# Side-chain changes in an antibody Fv directed at polynucleotide kinase

A methionine, its long nonpolar side chain lying beside a leucine on a helix, stands out in this site on polynucleotide kinase. The binder is an antibody Fv with chains VH and VL, each numbered sequentially. All structures and binding outcomes here are computed from models, not measured.

Target: MSGWIGVDLDGTLARYDRWRGPEHIGEPIKPMLERVKSWLMQGQEVRIFTARASIPEYIPHVERWLEKNGLAGLEITNVKDFRMIELWDDRCVQVMTNKGQPIRTKGLWRDNLRKLLVKL

Starting Fv: VH: EVQLVESGGGLVQPGGSLRLSCAASGFFLLLYPMNWVRQAPGKGLEWVGEIKSKYQGGTTHYAESVKGRFTISRDDSKNSLYLQMNSLKTEDTAVYYCARLDTRYSGGQRISTGFDPWGQGTTVTVSS VL: DIVMTQTPLSLSVTPGQPASISCKSSQSLLYDDGRYLFNWVLQKPGQSPQRLIYEAKKRSSGVPDRFSGSGSGTDFTLKISRVEAEDVGVYYCMQTLSPPTFGQGTKLEIK

A model of the two together, with the target as the first chain:
Amino acid sequence: MSGWIGVDLDGTLARYDRWRGPEHIGEPIKPMLERVKSWLMQGQEVRIFTARASIPEYIPHVERWLEKNGLAGLEITNVKDFRMIELWDDRCVQVMTNKGQPIRTKGLWRDNLRKLLVKL
Amino acid sequence: EVQLVESGGGLVQPGGSLRLSCAASGFFLLLYPMNWVRQAPGKGLEWVGEIKSKYQGGTTHYAESVKGRFTISRDDSKNSLYLQMNSLKTEDTAVYYCARLDTRYSGGQRISTGFDPWGQGTTVTVSS
Amino acid sequence: DIVMTQTPLSLSVTPGQPASISCKSSQSLLYDDGRYLFNWVLQKPGQSPQRLIYEAKKRSSGVPDRFSGSGSGTDFTLKISRVEAEDVGVYYCMQTLSPPTFGQGTKLEIK
Repeated sequence: MSGWIGVDLDGTLARYDRWRGPEHIGEPIKPMLERVKSWLMQGQEVRIFTARASIPEYIPHVERWLEKNGLAGLEITNVKDFRMIELWDDRCVQVMTNKGQPIRTKGLWRDNLRKLLVKL
Repeated sequence: EVQLVESGGGLVQPGGSLRLSCAASGFFLLLYPMNWVRQAPGKGLEWVGEIKSKYQGGTTHYAESVKGRFTISRDDSKNSLYLQMNSLKTEDTAVYYCARLDTRYSGGQRISTGFDPWGQGTTVTVSS
Repeated sequence: DIVMTQTPLSLSVTPGQPASISCKSSQSLLYDDGRYLFNWVLQKPGQSPQRLIYEAKKRSSGVPDRFSGSGSGTDFTLKISRVEAEDVGVYYCMQTLSPPTFGQGTKLEIK
């Protein structure tokens, strides 16, 4: 039984600079859009994993955006389950399995930025 | 634009076989249950059968009038739906449509919203 | 199977006048979430069927607001407030609660 890939919306699949209401979702980010479409053609299950799904009235706006961008029919959720195999999100830090250590890409920069913002 | 295009119809004798194809564009077939619906000359619409999405297990269900003779299959990598028709009878003469079972979110739940789109249809004539 | 019964089976309407089509199901079409799995479908002359109304009362994209659906339980109605020449065709009710079934169709003509 295969699992699903979670793809965040704002900042990952759609451009995002600030909140402009539930009906506004930015332009698609072409590399990520094409990646999702390629996964679907290969039979990989993909779900849109977004905080917007925490408010039921916001979900139809996400659905319309997906339809406009050739992704009609994807599940929209904010719930992780045992079948999720990957998460693609611009605001996450990957950790090494069983080590509790971040994988050093841009994660070091993000950790330093957080420390800088909190030290007040 | 979402679109369905059937092909493979024609004239066939009773007891014969025919394979219909339905090509989907503008959406990913694997995400949706797909259906065949037929319309005999001068008659109404009759559901033939369905195949569930891959993630629903890909199971098939058929109208009693075609069970055991017709087989629905899908090839999600080619975005295509098929209807294999065997042991054809004159009663099977009809225009055959493929149709997507559409779904929409209403609040936090996704429900079926009927068939949309429908294909243009392909004609099957079973005659001696 | 859920039997869908339409009335009338034929309807001739003067342009600009209202039209009403009824459909009765052999059992309730209420889904567990309080919504009805009931549709109206239009087949214009020489064309394939197209979805008109879903969830008993919601118009599909591009359907004019002169079309309205209503009803609950087992009794459903399609109304056209002002019939136009482009509305000619055969109207089918259908359900998707179980294996799909259709009504017999109502042929709408302009007189």

Each mutant is compared with the template, the best design so far.

## VH Y32 to H, Q56 to E, Y105 to W, R110 to K

When VH takes Y to H at position 32, Q to E at 56, Y to W at 105 and R to K at 110, the predicted complex is far weaker. In the template, VH Y32 and R110 hydrogen-bond to the backbone of target G73, while VH Y105 lies against target I59, E63 and I76. The mutant cannot be placed reliably, and no single change can be blamed.

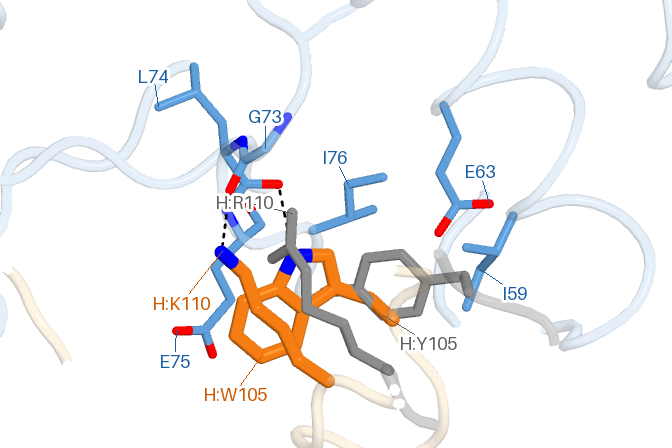
VH Y to W at position 105 and R to K at 110, with old side chains gray, new ones orange, and target residues including E63 and G73 blue. In every panel, a dashed line is a polar contact in that particular model; the text follows the consensus of the predictions, so the two can differ.

## VH Y105 to W

Taken alone, VH Y to W at position 105 greatly worsens predicted binding. This CDR-H3 tyrosine hydrogen-bonds to the backbone of target I76. The bulkier indole may fit poorly in these surroundings, though the mutant's structure is too uncertain to tell. The starting template stays.

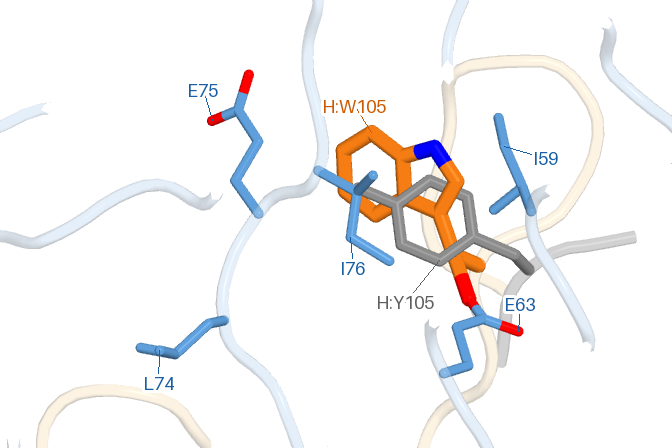
VH Y to W at position 105, with target I59, E63 and I76.

## VH L29 to I, Y32 to F, Y55 to K, G107 to P

After VH L to I at position 29, Y to F at 32, Y to K at 55 and G to P at 107, the binder shows a predicted gain in affinity. In CDR-H2, VH K55 trades hydrogen bonds to the target backbone for a salt bridge with target E45, despite the like charge of target R47 nearby. VH P107 rests against target P56 and I59, which glycine only grazed. VH F32 still covers target A72 and G73, without hydrogen bonds, and VH I29 makes no lasting contact. The credit cannot be divided, and all four enter the template.

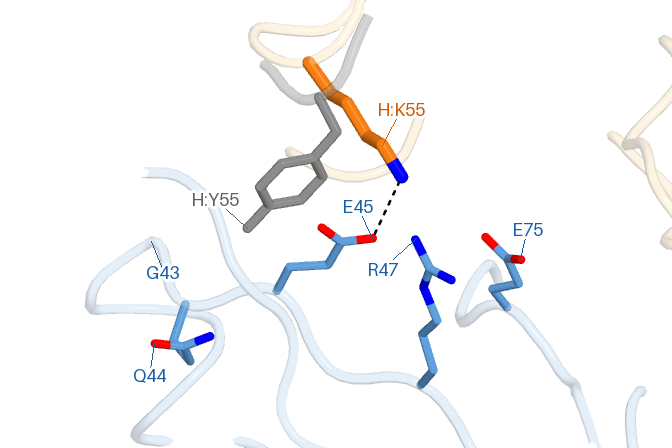
VH Y to K at position 55, with target E45, R47 and E75.

## VH Y105 to W

On this template, I would call VH Y to W at position 105 neutral for predicted binding. Its backbone still bonds to target E63, while the ring leaves target I59 and I76 for E75. VH R110 loses contact with target G73 and L74. The change is not kept, but its cost evidently depends on the surrounding sequence.

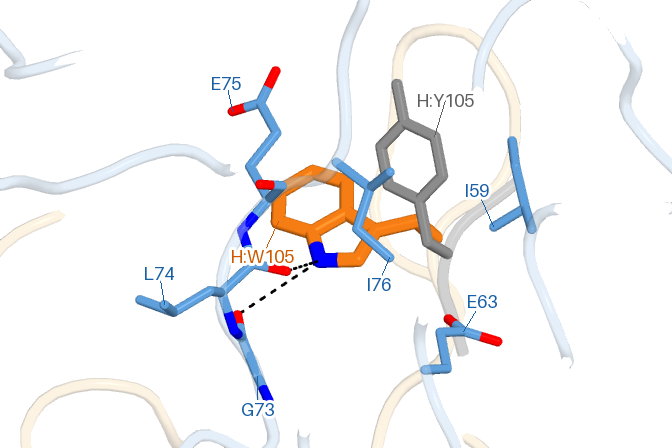
VH Y to W at position 105, with target E63, E75 and I76.

## VH F32 to Y, Y105 to W, R110 to K; VL K57 to S

Combining VH F to Y at position 32, Y to W at 105 and R to K at 110 with VL K to S at 57 merits attention because it severely impairs predicted binding. In the template, VH R110 pairs with target E63, and VL K57 has no stable partner. No dependable structure emerges to explain the loss, and the mutant is dropped.

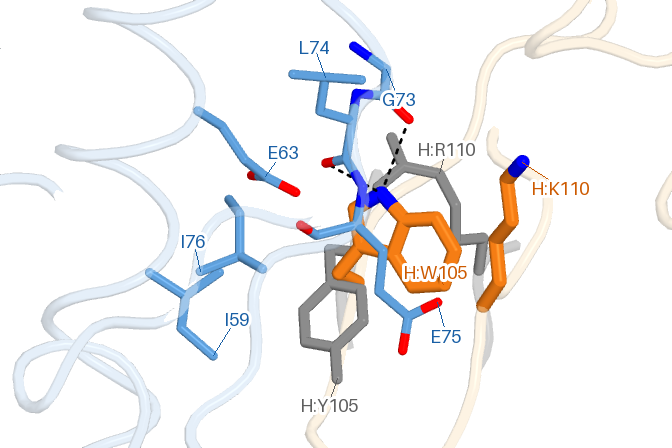
VH Y to W at position 105 and R to K at 110, with target E63, G73 and L74.

## VH Y105 to W, P107 to G, R110 to K; VL S60 to A

When VH Y to W at position 105, P to G at 107 and R to K at 110 join VL S to A at 60, the predicted complex is about as tight, and the template stands. VH G107 loses target P56 and I59, and VH K110 lacks arginine's salt bridge, so these contacts seem dispensable here. Since the preceding mutant shares VH W105 and K110, its VH Y32 becomes a suspect, although other differences remain.

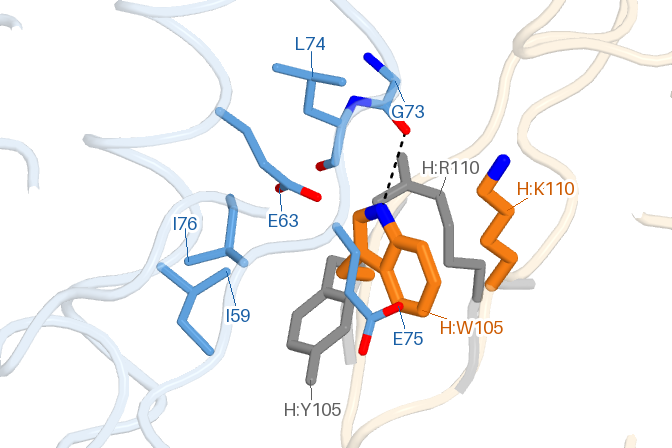
VH Y to W at position 105 and R to K at 110, with target E63, G73 and E75.

## VH L30 to F, K54 to R, Y105 to W

With VH L to F at position 30, K to R at 54 and Y to W at 105, predicted binding improves. In CDR-H1, VH F30 covers the nonpolar target pair L40 and M41, where leucine only brushed L40. VH R54 adds a hydrogen bond to the backbone of target L40. VH W105 now reaches target E75 while retaining I59 and I76. All three are carried forward.

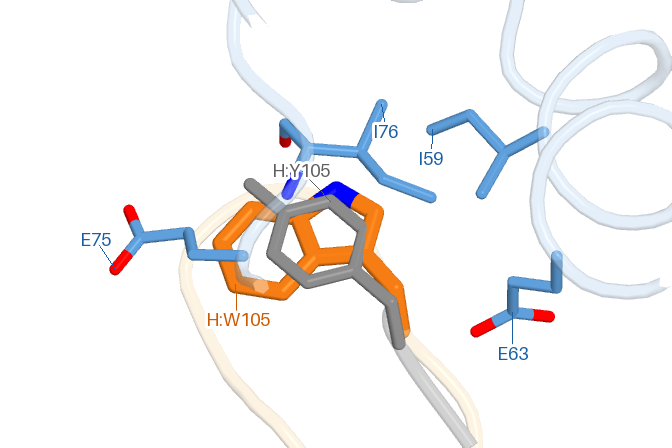
VH Y to W at position 105, with target I59, E63, E75 and I76.

## VH G26 to H, F32 to S, T103 to A

After VH G to H at position 26, F to S at 32 and T to A at 103, the binder shows a large loss in predicted affinity. VH positions 26 and 103 remain marginal contacts, whereas serine cannot cover target A72 and G73 as the ring did. That lost packing is a likely cause, though not an isolated one. The template is retained.

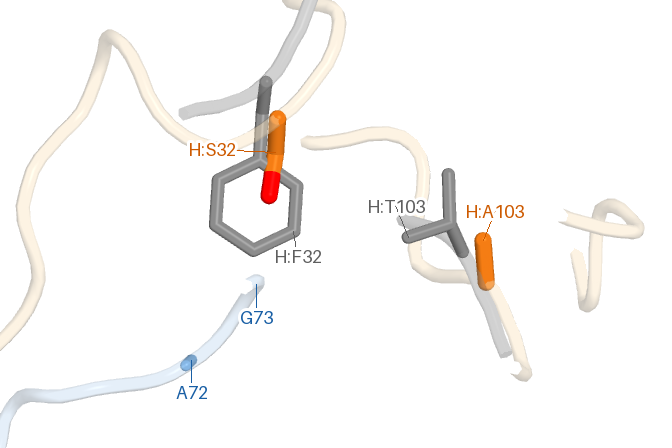
VH F to S at position 32 and T to A at 103, with target A72 and G73.

## VH F30 to V, R104 to S, W105 to L

I would call VH F to V at position 30, R to S at 104 and W to L at 105 a losing combination for predicted binding. Each side chain shrinks: valine loses target L40 and M41, serine gives up a salt bridge with target E63, and leucine keeps target I59 but not E75 or I76. Any of these losses could contribute, and the changes are discarded.

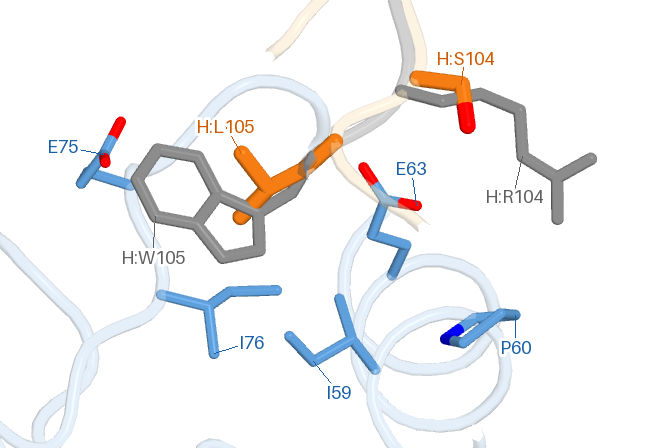
VH R to S at position 104 and W to L at 105, with target I59, E63 and I76.

## VH R54 to K

VH R to K at position 54 is instructive because it sharply impairs predicted binding. Lysine keeps the charge but loses the hydrogen bond to the backbone of target L40. Contacts of VH L31 with target L74 and of VH W105 with the target I76 backbone also lapse. Arginine stays, its reach and guanidinium geometry apparently supplying what charge alone cannot.

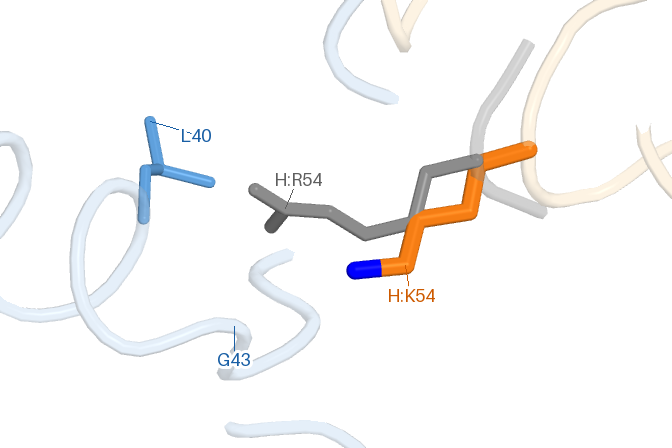
VH R to K at position 54, with target L40 and G43.

## VL R35 to Y

When VL R to Y at position 35 is introduced, the predicted complex is tighter. Neither residue at this CDR-L1 position holds a target contact, so the gain has no direct explanation. Elsewhere, VH W105 leaves target I59 and moves a hydrogen bond from target I76 to L74, suggesting an indirect effect on CDR-H3. The change joins the template.

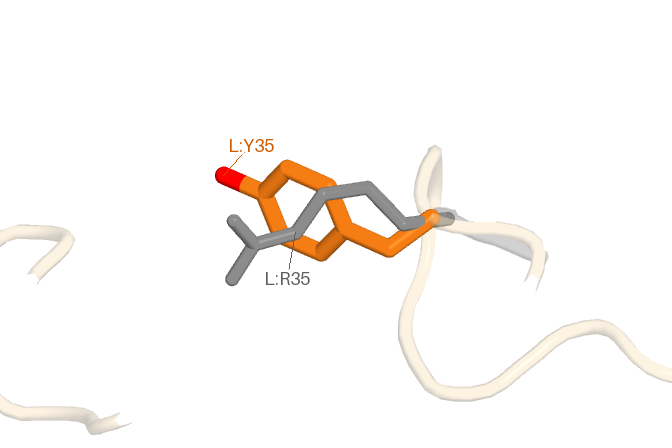
VL R to Y at position 35, with no target residue near enough to draw.

## VL F38 to L

With VL F to L at position 38, predicted binding holds. Neither side chain at this CDR-L1 position engages the target consistently, which fits the outcome. The template keeps phenylalanine.

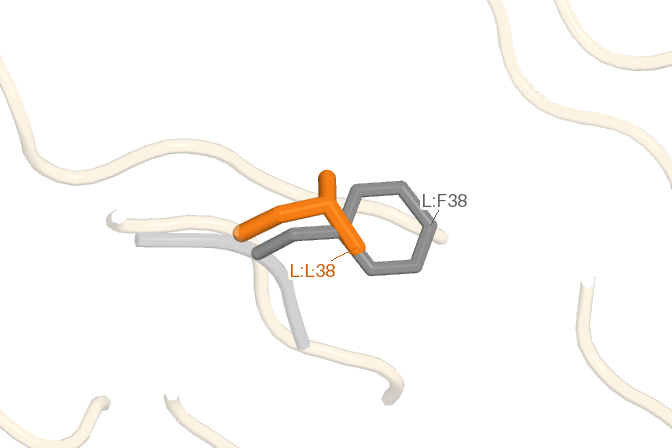
VL F to L at position 38, with no target residue in range.

## VH F28 to S, F30 to V, P107 to M

After VH F to S at position 28, F to V at 30 and P to M at 107, predicted affinity falls steeply. In the template, the two rings cover target L40 and M41, and the proline meets target P56. Stripping that nonpolar cover is a plausible cause, but the mutant has no trustworthy placement. It is set aside.

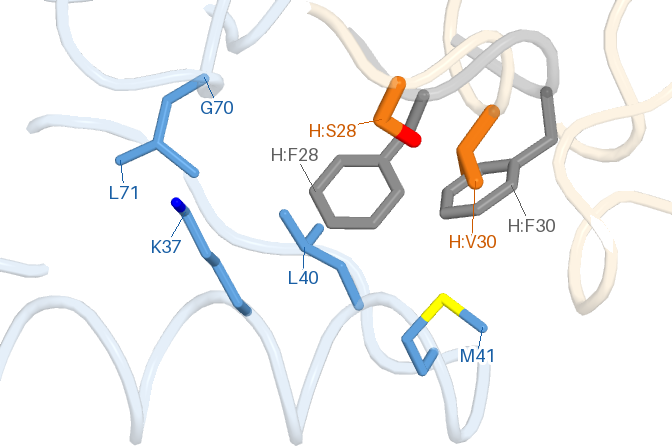
VH F to S at position 28 and F to V at 30, laid onto the template's pose, with target K37, L40 and M41.

## VH T103 to D, P107 to G; VL D32 to Y, T96 to S

I would call VH T to D at position 103 and P to G at 107, with VL D to Y at 32 and T to S at 96, a heavy loss for predicted binding. VH T103 skims target E63, so aspartate might be repelled, while neither VL position had a lasting contact. VH G107 was tolerated in an earlier combination. Without a reliable structure the cause stays open, and the template stands.

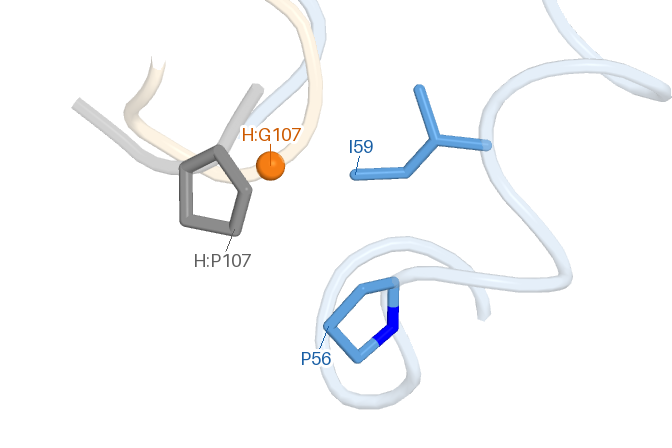
VH P to G at position 107, with target P56 and I59.

## What the target wants from a binder

The best design is the template formed by VL R to Y at position 35. Its interface is modelled with confidence, and it is predicted to bind far better than the starting Fv.

Final Fv: VH: EVQLVESGGGLVQPGGSLRLSCAASGFFIFLFPMNWVRQAPGKGLEWVGEIKSRKQGGTTHYAESVKGRFTISRDDSKNSLYLQMNSLKTEDTAVYYCARLDTRWSPGQRISTGFDPWGQGTTVTVSS VL: DIVMTQTPLSLSVTPGQPASISCKSSQSLLYDDGYYLFNWVLQKPGQSPQRLIYEAKKRSSGVPDRFSGSGSGTDFTLKISRVEAEDVGVYYCMQTLSPPTFGQGTKLEIK

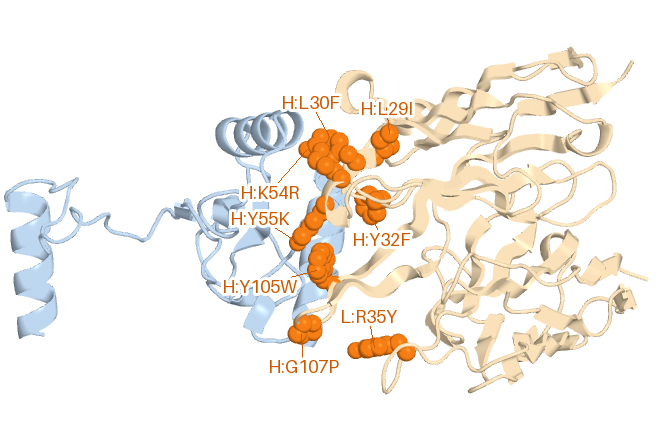
The final complex, with the target pale blue, the binder pale orange, and side chains that differ from the start as orange spheres.

The predictions favor aromatic cover of nonpolar surface: VH F28 and F30 over target L40 and M41, and VH F32 over target A72 and G73. They favor arginine at VH 54, bonded to the backbone of target L40. Positive side chains meet the acidic residues, VH K55 pairing with target E45 and E75 and VH R100 with target E67, though neither is tested alone.

In CDR-H3, the favored arrangement has a large aromatic at VH 105, with tryptophan acceptable only in some backgrounds. Proline at VH 107 meets target P56 but appears less essential. Away from the contacts, tyrosine is preferred to arginine at VL 35. The predictions argue against lysine at VH 54 and, less certainly because the changes come in groups, against shrinking the interface aromatics or placing an acid beside target E63.